We begin with a 117-residue nanobody and its target, a glycine cleavage system transcriptional repressor from Gammaproteobacteria, or possibly one domain of it.

Target sequence: MQHLVLTVIGADQTGLVKSLSEILNKNEANWLASNLSHLRGYFAGVIEVAVPESNLVSLTNELSNIVGLTVTTYLSNHVEAHQEQELEFVITGNDRRGIVQDLASVISHKGANIVSFVSTHQTAPNWGGELFHAVARVILPAGLSADVIVEALEQLASDIIVDVELDKAS

Starting nanobody: EVQLVESGGGLVQPGGSLRLSCAASGGFSGRDFIGWFRQAPGKEREFVAAISVRTGKTAYADSVKGRFTISADNSKNTAYLQMNSLKPEDTAVYYCAKADYSLKIDWGQGTLVTVSS

This is the structural model for those sequences.
């Protein structure tokens, strides 16, 4: 079995997941982990797939020919093998330009790695108000405490709140 | 769906005080954030304040720091905005919002605050 990471993007329409799953099944491929979303009229995301090596070329060709989706495939050589602490940061506050860049820069400067970032920009239906709200999962290098990152993030602005939730795998 | 109901708005003279309340129909959880926003007629919306229910951390817009205080009372499922030293520029409809760790945001319907002589 070979492991692939797929990226997908296309205009939102019905049946995109069904079409992807049918092509995977035809090639004896397994749909493993995935993260897919609808944003601003587009369907996009990433899919981890396991496929028999003998079907790799066939699968890649069929994926490249899907109507309505652009699919890119990447062979994965990564081996999961470390005990780093993973934390969940929850950021809430005033929605302003540059907030995501500021957050990412602080985290990266401290040597931490963002492994998931999910944010929403919601407008209140009745009056148009906007709230920035995001959840970031971050891996800390050994010896770095979450407090260091929280303090740095909170110094960015007085109009955001940064909470930390310890998310230790059991 | 959670419903948020604001109350406590009204007419007040400059320099006066009001306390706004935001009651949540499902209550608050330890993973909630409560925020207050406002919009004056013909103006853009403005962030006012937010609080984390879990940590008690607060955030304020510069325009209200030192005059407004946000708080939450979990036993009453209510967040409060204490507004002191009110100015005519504080005249607006005030809205509360509740956000949680699942990225769900619920919005209130607003309460009018008028600051005038």
């Amino acid at each position: 079995m070979q492991h692939l990471v797929l990226t997908v993007i296309g205009a939102d329409q019905t049946g995109l997941v069904k079409s992807l799953s049918e092509i995977l099944n035809k090639n004896e491929a397994n749909w493993l982990a995935s993260n897919l979303s609808h944003l601003r009229g587009y369907f996009a995301g990433v899919i981890e797939v396991a496929v028999p090596e003998s079907n790799l070329v066939s699968l890649t060709n069929e994926l490249s020919n899907i109507v309505g989706l652009t699919v890119t495939t990447y062979l994965s050589n990564h081996v999961e093998a470390h005990q780093e602490q993973e934390l969940e940061f929850v950021i809430t506050g005033n929605d302003r330009r540059g907030i995501v860049q500021d957050l990412a820069s602080v985290i990266s400067h401290k040597g931490a790695n963002i492994v998931s970032f999910v944010s929403t920009h919601q407008t209140a239906p009745n009056w148009g108000g906007e709230l920035f709200h995001a959840v970031a999962r971050v891996i800390l290098p050994a010896g770095l405490s979450a407090d260091v990152i929280v303090e740095a993030l909170e110094q960015l602005a007085s109009d955001i709140i940064v909470d930390v939730e310890l998310d230790k795998a059991s | 769906e959670v419903q948020l109901v604001e109350s406590g708005g009204g007419l007040v003279q400059p320099g006066g005080s009001l306390r706004l309340s935001c009651a949540a129909s499902g209550g608050f959880s330890g993973r909630d954030f409560i925020g207050w926003f406002r919009q004056a007629p013909g103006k853009e919306r403005e962030f006012v304040a937010a609080i984390s229910v879990r940590t008690g951390k607060t955030a304020y817009a510069d325009s209200v720091k030192g005059r407004f205080t946000i708080s939450a009372d979990n036993s009453k499922n209510t967040a409060y905005l204490q507004m002191n030293s009110l100015k005519p520029e504080d005249t607006a409809v005030y809205y509360c919002a509740k956000a949680d760790y699942s990225l769900k945001i619920d919005w209130g319907q607003g309460t009018l605050v008028t600051v005038s002589s």

Numbering runs sequentially along each chain and follows no antibody scheme. Every structure and every effect we discuss is computed, not measured.

The nanobody lies across the target's strands and adjoining loops. Its CDR1 puts Phe33 on the target's Val90, Thr92, His133, Ile161 and Asp163, while CDR2 makes polar contacts along the stretch from Val162 to Val164. From CDR3, Leu103 covers a patch around the target's Val118 and Val135. The framework takes part too, with Phe37, Arg45, Tyr95 and Trp107 gathered around the loop bearing the target's Trp127. This design is the current lead as we start, and all substitutions are in the nanobody.

## Ala59→Asp and Ile105→Lys

For binding to the target, Ala59→Asp with Ile105→Lys is predicted to be very harmful. In the current lead, Ala59 of CDR2 rests on the target's Asp159, Ile160 and Ile161, and Ile105 of CDR3 on its Gln122 and Leu131. The mutant cannot be placed reliably. Both substitutions bring charge to nonpolar contacts, and one sets an acid beside the target's Asp159, so either could be responsible.

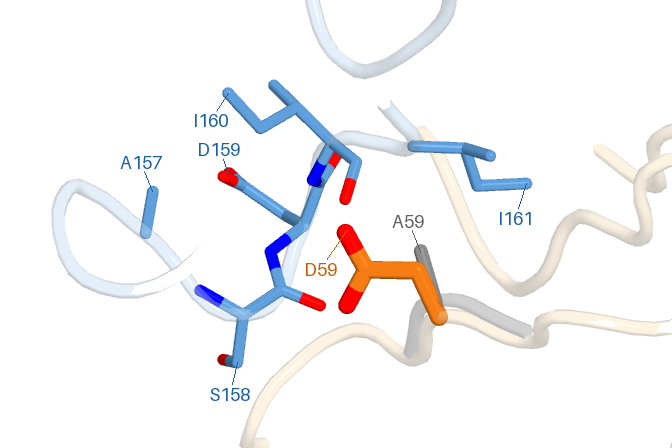
Ala59→Asp is laid onto the earlier pose near the target's Asp159, Ile160 and Ile161, with the old side chain gray, the new one orange and target residues blue. Here and below, any dashes link polar atoms that lie close in one sampled model; a bond that most other predictions lack is treated as absent in the text.

## Gly35→Leu

The expected effect of Gly35→Leu on affinity is beneficial. Glycine at this CDR1 position has no lasting contact, whereas leucine reaches the target's Leu131. The nanobody's Ile105 also picks up the target's His133. A hydrophobic side chain probably fills space that glycine leaves empty, and this mutant becomes the current lead.

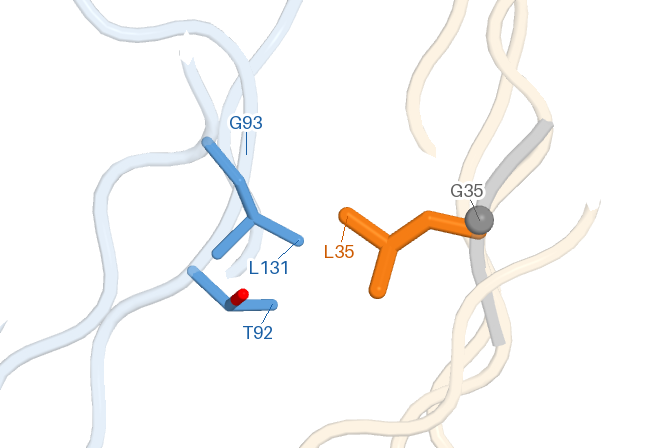
Gly35→Leu is shown with the target's Thr92, Gly93 and Leu131.

## Ser52→Thr and Leu103→His

Once Ser52→Thr and Leu103→His are made, the modelled interaction is severely undermined. Ser52 in CDR2 hydrogen-bonds to the target's Asp163; threonine leans on Ile161 instead. His103 keeps most of leucine's contacts, loses the target's Thr120 and adds hydrogen bonds to Gln122 and His133. A polar ring may suit this largely nonpolar patch poorly, though we cannot separate that from the change at 52.

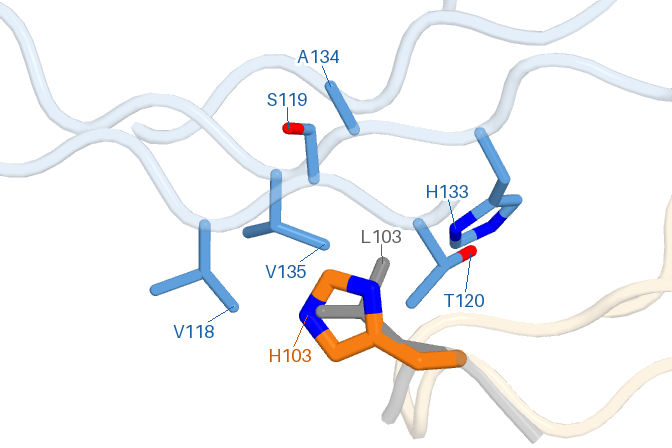
Leu103→His is shown with the target's Val118, Thr120, His133, Ala134 and Val135.

## Arg31→Gly and Tyr101→Leu

For binding, Arg31→Gly with Tyr101→Leu is predicted to be inconsequential. Glycine removes a CDR1 salt bridge to the target's Glu165. In CDR3, leucine still lies against the target's Val90 and Glu165 but cannot make the hydrogen bond that tyrosine offers Asp163. Neither polar contact seems essential here, and we keep the current lead.

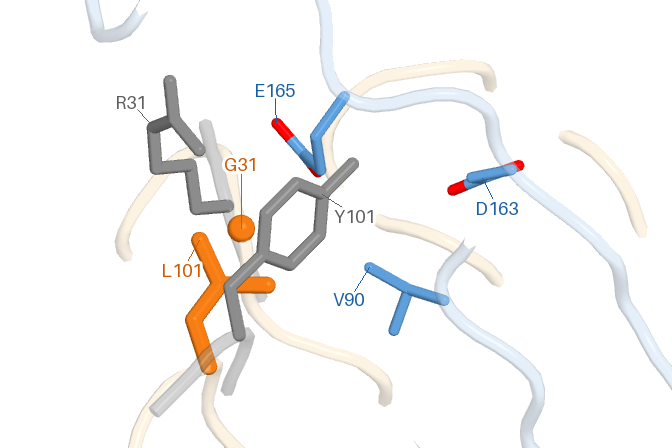
Tyr101→Leu and Arg31→Gly are shown with the target's Val90, Asp163 and Glu165.

## Phe33→Gln and Tyr101→Val

From Phe33→Gln with Tyr101→Val, essentially no effect on affinity is expected. Glutamine covers less than the phenyl ring, but stays on the target's Val90 and Ile161 and hydrogen-bonds to Thr92 and the Val90 backbone. Val101 only grazes the target. The new hydrogen bonds may make up for lost packing, and the current lead stays.

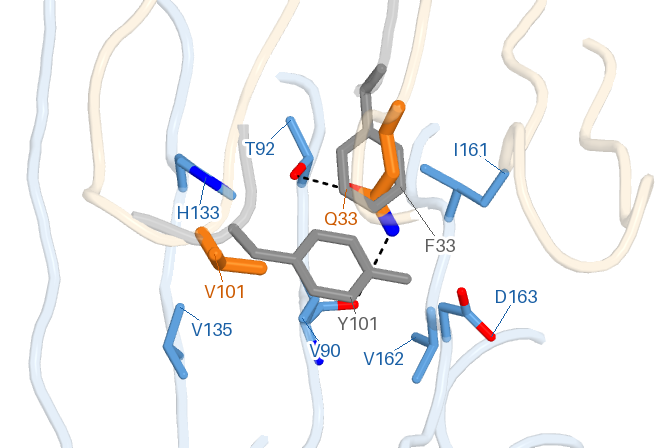
Phe33→Gln and Tyr101→Val are shown with the target's Val90, Thr92, His133, Ile161 and Asp163.

## Arg31→Gly and Leu35→Gly

Once Arg31→Gly and Leu35→Gly are made, the predicted interaction is undermined. The salt bridge to the target's Glu165 goes, as does the packing on its Leu131. Gly31 is tolerated in an earlier mutant, while leucine at 35 helps on its own, so losing the leucine is the likelier cause.

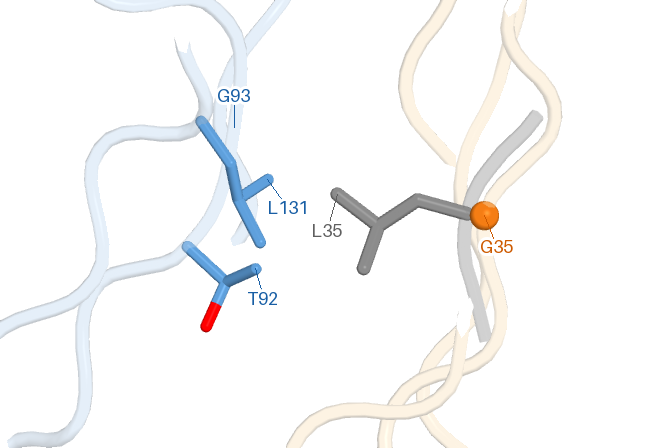
Leu35→Gly is shown with the target's Thr92, Gly93 and Leu131.

## Tyr101→His

For binding, Tyr101→His is computed to be inconsequential. Histidine gives up the target's Val90, Asp163 and Glu165 and hydrogen-bonds to its Glu88 instead. With leucine and valine also accepted in paired substitutions, position 101 looks permissive. The current lead keeps its tyrosine.

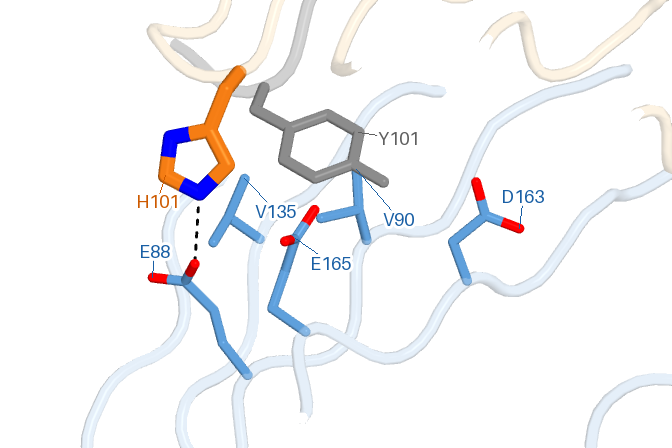
Tyr101→His is shown with the target's Glu88, Val90, Asp163 and Glu165.

## Asp100→Glu and Ile105→Gln

The expected effect of Asp100→Glu with Ile105→Gln on affinity is beneficial. Position 100 in CDR3 hydrogen-bonds to the target's His133 through its own backbone, whichever acid it carries. Gln105 retains isoleucine's packing on the target's Gln122 and Leu131, loses it on His133, and now hydrogen-bonds to Thr120. The nanobody's Leu35 also reaches the target's Thr92 and Gly93.

A long, neutral amide plausibly suits this mixed polar and nonpolar surface, but neither substitution is tested alone. Both go into the current lead.

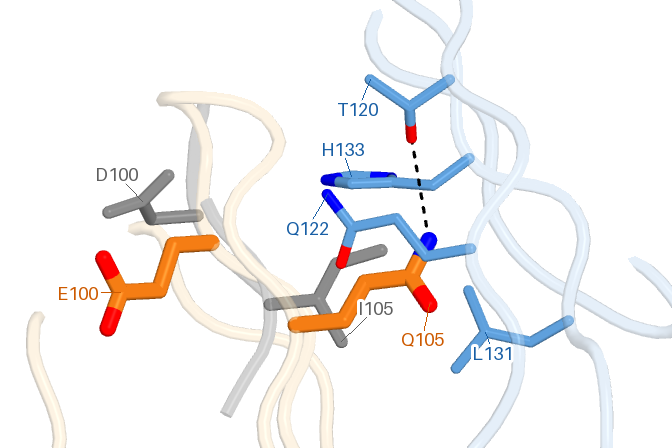
Ile105→Gln and Asp100→Glu are shown with the target's Thr120, Gln122, Leu131 and His133.

## Ser52→Arg and Arg54→Met

Once Ser52→Arg and Arg54→Met are made in CDR2, the modelled interaction is preserved at about the level of the current lead. Arg52 replaces serine's hydrogen bond to the target's Asp163 with salt bridges to Asp163 and Glu165. Met54 loses arginine's hydrogen bond to the target's Val164 backbone and finds no stable partner. Gain and loss may cancel, and neither substitution is kept.

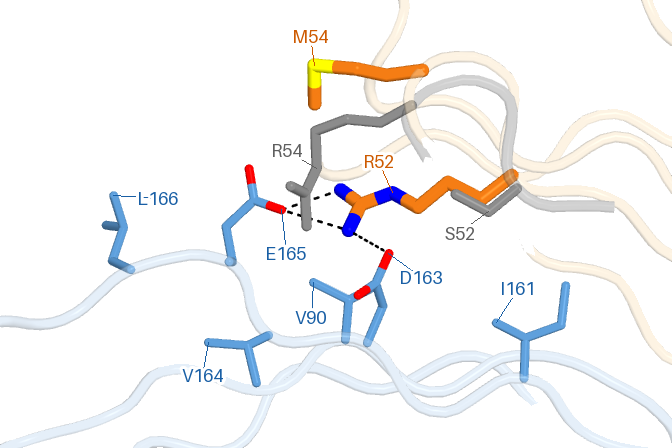
Ser52→Arg and Arg54→Met are shown with the target's Asp163, Val164 and Glu165.

## Phe33→Leu and Arg54→Asn

For binding, Phe33→Leu with Arg54→Asn is predicted to be very harmful. The mutant has no trustworthy pose to compare with Phe33's broad packing or Arg54's bond to the target's Val164. Both positions accept other residues in earlier mutants, so neither original side chain looks indispensable. Leucine may fall short by offering neither the ring's breadth nor glutamine's hydrogen bonds, but the contacts do not settle it.

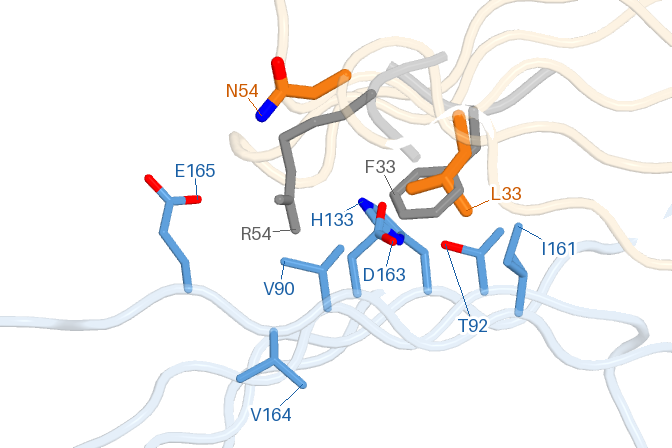
Phe33→Leu and Arg54→Asn are shown with the target's Val90, Thr92, Ile161, Asp163 and Val164.

## Arg31→Asn and Lys57→Trp

The expected effect of Arg31→Asn with Lys57→Trp on affinity is strongly detrimental. In the current lead, Lys57 of CDR2 lies along the target's Ile161, forms a salt bridge with Glu154 on a helix, and hydrogen-bonds to the Val162 backbone. A bulky, uncharged tryptophan is unlikely to do all that, and no dependable pose emerges. Since Arg31's salt bridge appears dispensable, suspicion falls mainly on position 57.

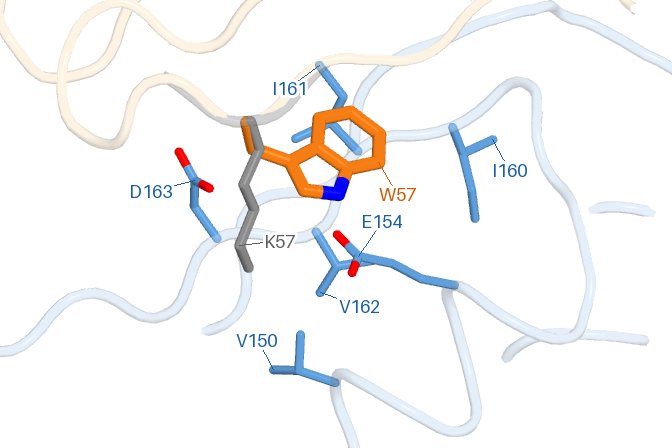
Lys57→Trp is laid onto the earlier pose near the target's Glu154, Ile161 and Val162.

## Ala50→Tyr and Leu103→Met

Once Ala50→Tyr and Leu103→Met are made, the predicted interaction is severely undermined. Ala50 in CDR2 sits against the target's Ile161, and Leu103 on its Val118, Thr120, His133 and Ala134. The mutant's placement is too uncertain to read new contacts. Tyrosine may be too large for alanine's space, although methionine, nonpolar but unbranched, could also fit less well than leucine.

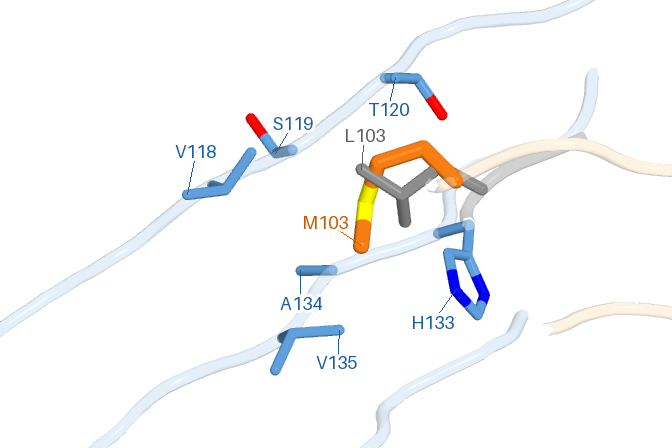
Leu103→Met is shown with the target's Val118, Thr120, His133, Ala134 and Val135.

## Ala50→Tyr and Lys57→Arg

For binding, Ala50→Tyr with Lys57→Arg is predicted to be very harmful. Both original residues touch the target's Ile161, and again we get no credible pose. Arginine keeps the charge that pairs with the target's Glu154, though in a bulkier group. Tyr50 is common to this mutant and the previous one, which suggests crowding there and leaves the separate effects of Arg57 and Met103 unknown.

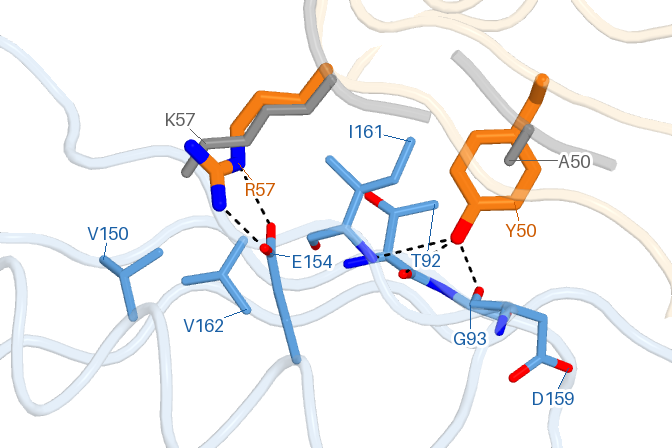
Lys57→Arg and Ala50→Tyr are shown with the target's Thr92, Glu154, Ile161 and Val162.

## Ala97→Met and Leu103→Gln

The expected effect of Ala97→Met with Leu103→Gln on affinity is detrimental. At the base of CDR3, methionine settles on the target's Leu131, which alanine only brushes. Gln103 hydrogen-bonds to the target's Thr120 and Val118 backbone but gives up packing on Val118 and Ala134. Every mutant replacing Leu103 fares worse, hinting that its shape and nonpolar character both matter, though each carries a second substitution.

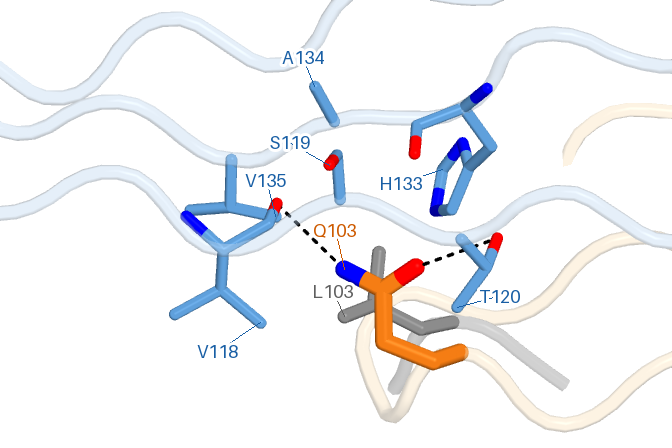
Leu103→Gln is shown with the target's Val118, Thr120, His133 and Ala134.

## Arg31→Phe and Gln105→Asn

Once Arg31→Phe and Gln105→Asn are made, the modelled interaction is undermined. Phe31 loses the salt bridge to the target's Glu165 and gains no lasting contact. Asn105, one carbon shorter than glutamine, keeps the target's Leu131 but loses Gln122 and the hydrogen bond to Thr120. The nanobody's Leu35 also slips off the target's Thr92 and Leu131. Shorter reach at 105 is a plausible cause, although Phe31 may contribute.

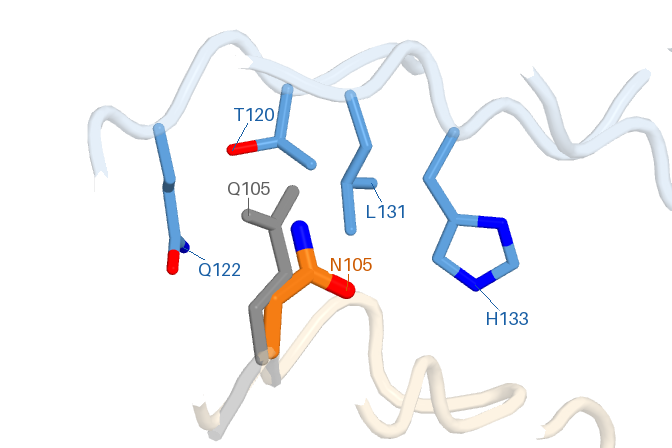
Gln105→Asn is shown with the target's Thr120, Gln122, Leu131 and His133.

## Ile51→Tyr and Thr55→Tyr

For binding, Ile51→Tyr with Thr55→Tyr, both in CDR2, is predicted to be beneficial. Position 51 only skims the target's Ile161 before and after. Tyr55 exchanges threonine's hydrogen bond to the target's Asp163 for packing against it, and hydrogen-bonds to the Val164 backbone, which the nanobody's Arg54 releases. Lys57 gains a salt bridge to the target's Asp163.

The visible changes center on Tyr55, whose ring can cover the strand while its hydroxyl accepts or donates a bond, but Tyr51 could help by shaping the loop. Both enter the current lead.

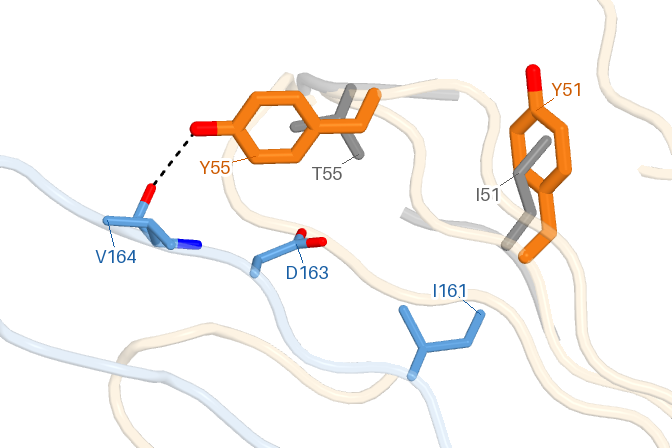
Thr55→Tyr and Ile51→Tyr are shown with the target's Ile161, Asp163 and Val164.

## The final design and what the target wants

That last mutant is the best design overall, combining Gly35→Leu, Ile51→Tyr, Thr55→Tyr, Asp100→Glu and Ile105→Gln. Its interface is confidently modelled, and it is predicted to bind far better than the starting nanobody.

Final sequence: EVQLVESGGGLVQPGGSLRLSCAASGGFSGRDFILWFRQAPGKEREFVAAYSVRYGKTAYADSVKGRFTISADNSKNTAYLQMNSLKPEDTAVYYCAKAEYSLKQDWGQGTLVTVSS

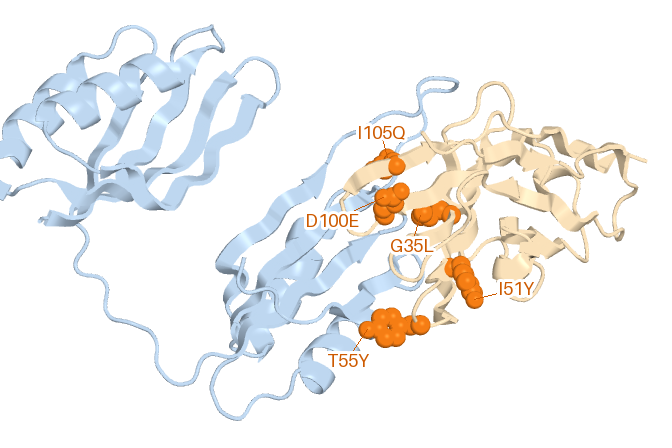
The whole final complex shows the target in pale blue and the nanobody in pale orange, with side chains that differ from the start as orange spheres.

The predictions favor nonpolar cover on the target's strands. Leu35 against the target's Leu131 is the one gain traced to a single substitution. They also favor keeping Leu103 on the patch around the target's Val118, and a broad ring at 33, where a hydrogen-bonding glutamine seems acceptable too. The framework contacts around the target's Trp127 persist, though no substitution tests them.

Along the target's acidic stretch, the favored arrangement is small residues at 50 and 59, lysine at 57 for Glu154 and Asp163, and tyrosine at 55, introduced with Tyr51. Near the target's Gln122 and Leu131, it is a long, neutral glutamine at 105, introduced with Glu100. Position 101 is forgiving, and the salt bridge from 31 appears optional.

On the evidence of paired substitutions, the predictions argue against bulk at 50 or 57, an acid at 59, a charged or shortened side chain at 105, polar replacements at 103, and leucine at 33 together with asparagine at 54. Added hydrogen bonds and salt bridges alone do not ensure better predicted binding, and the favored designs make theirs while keeping the nonpolar packing largely intact.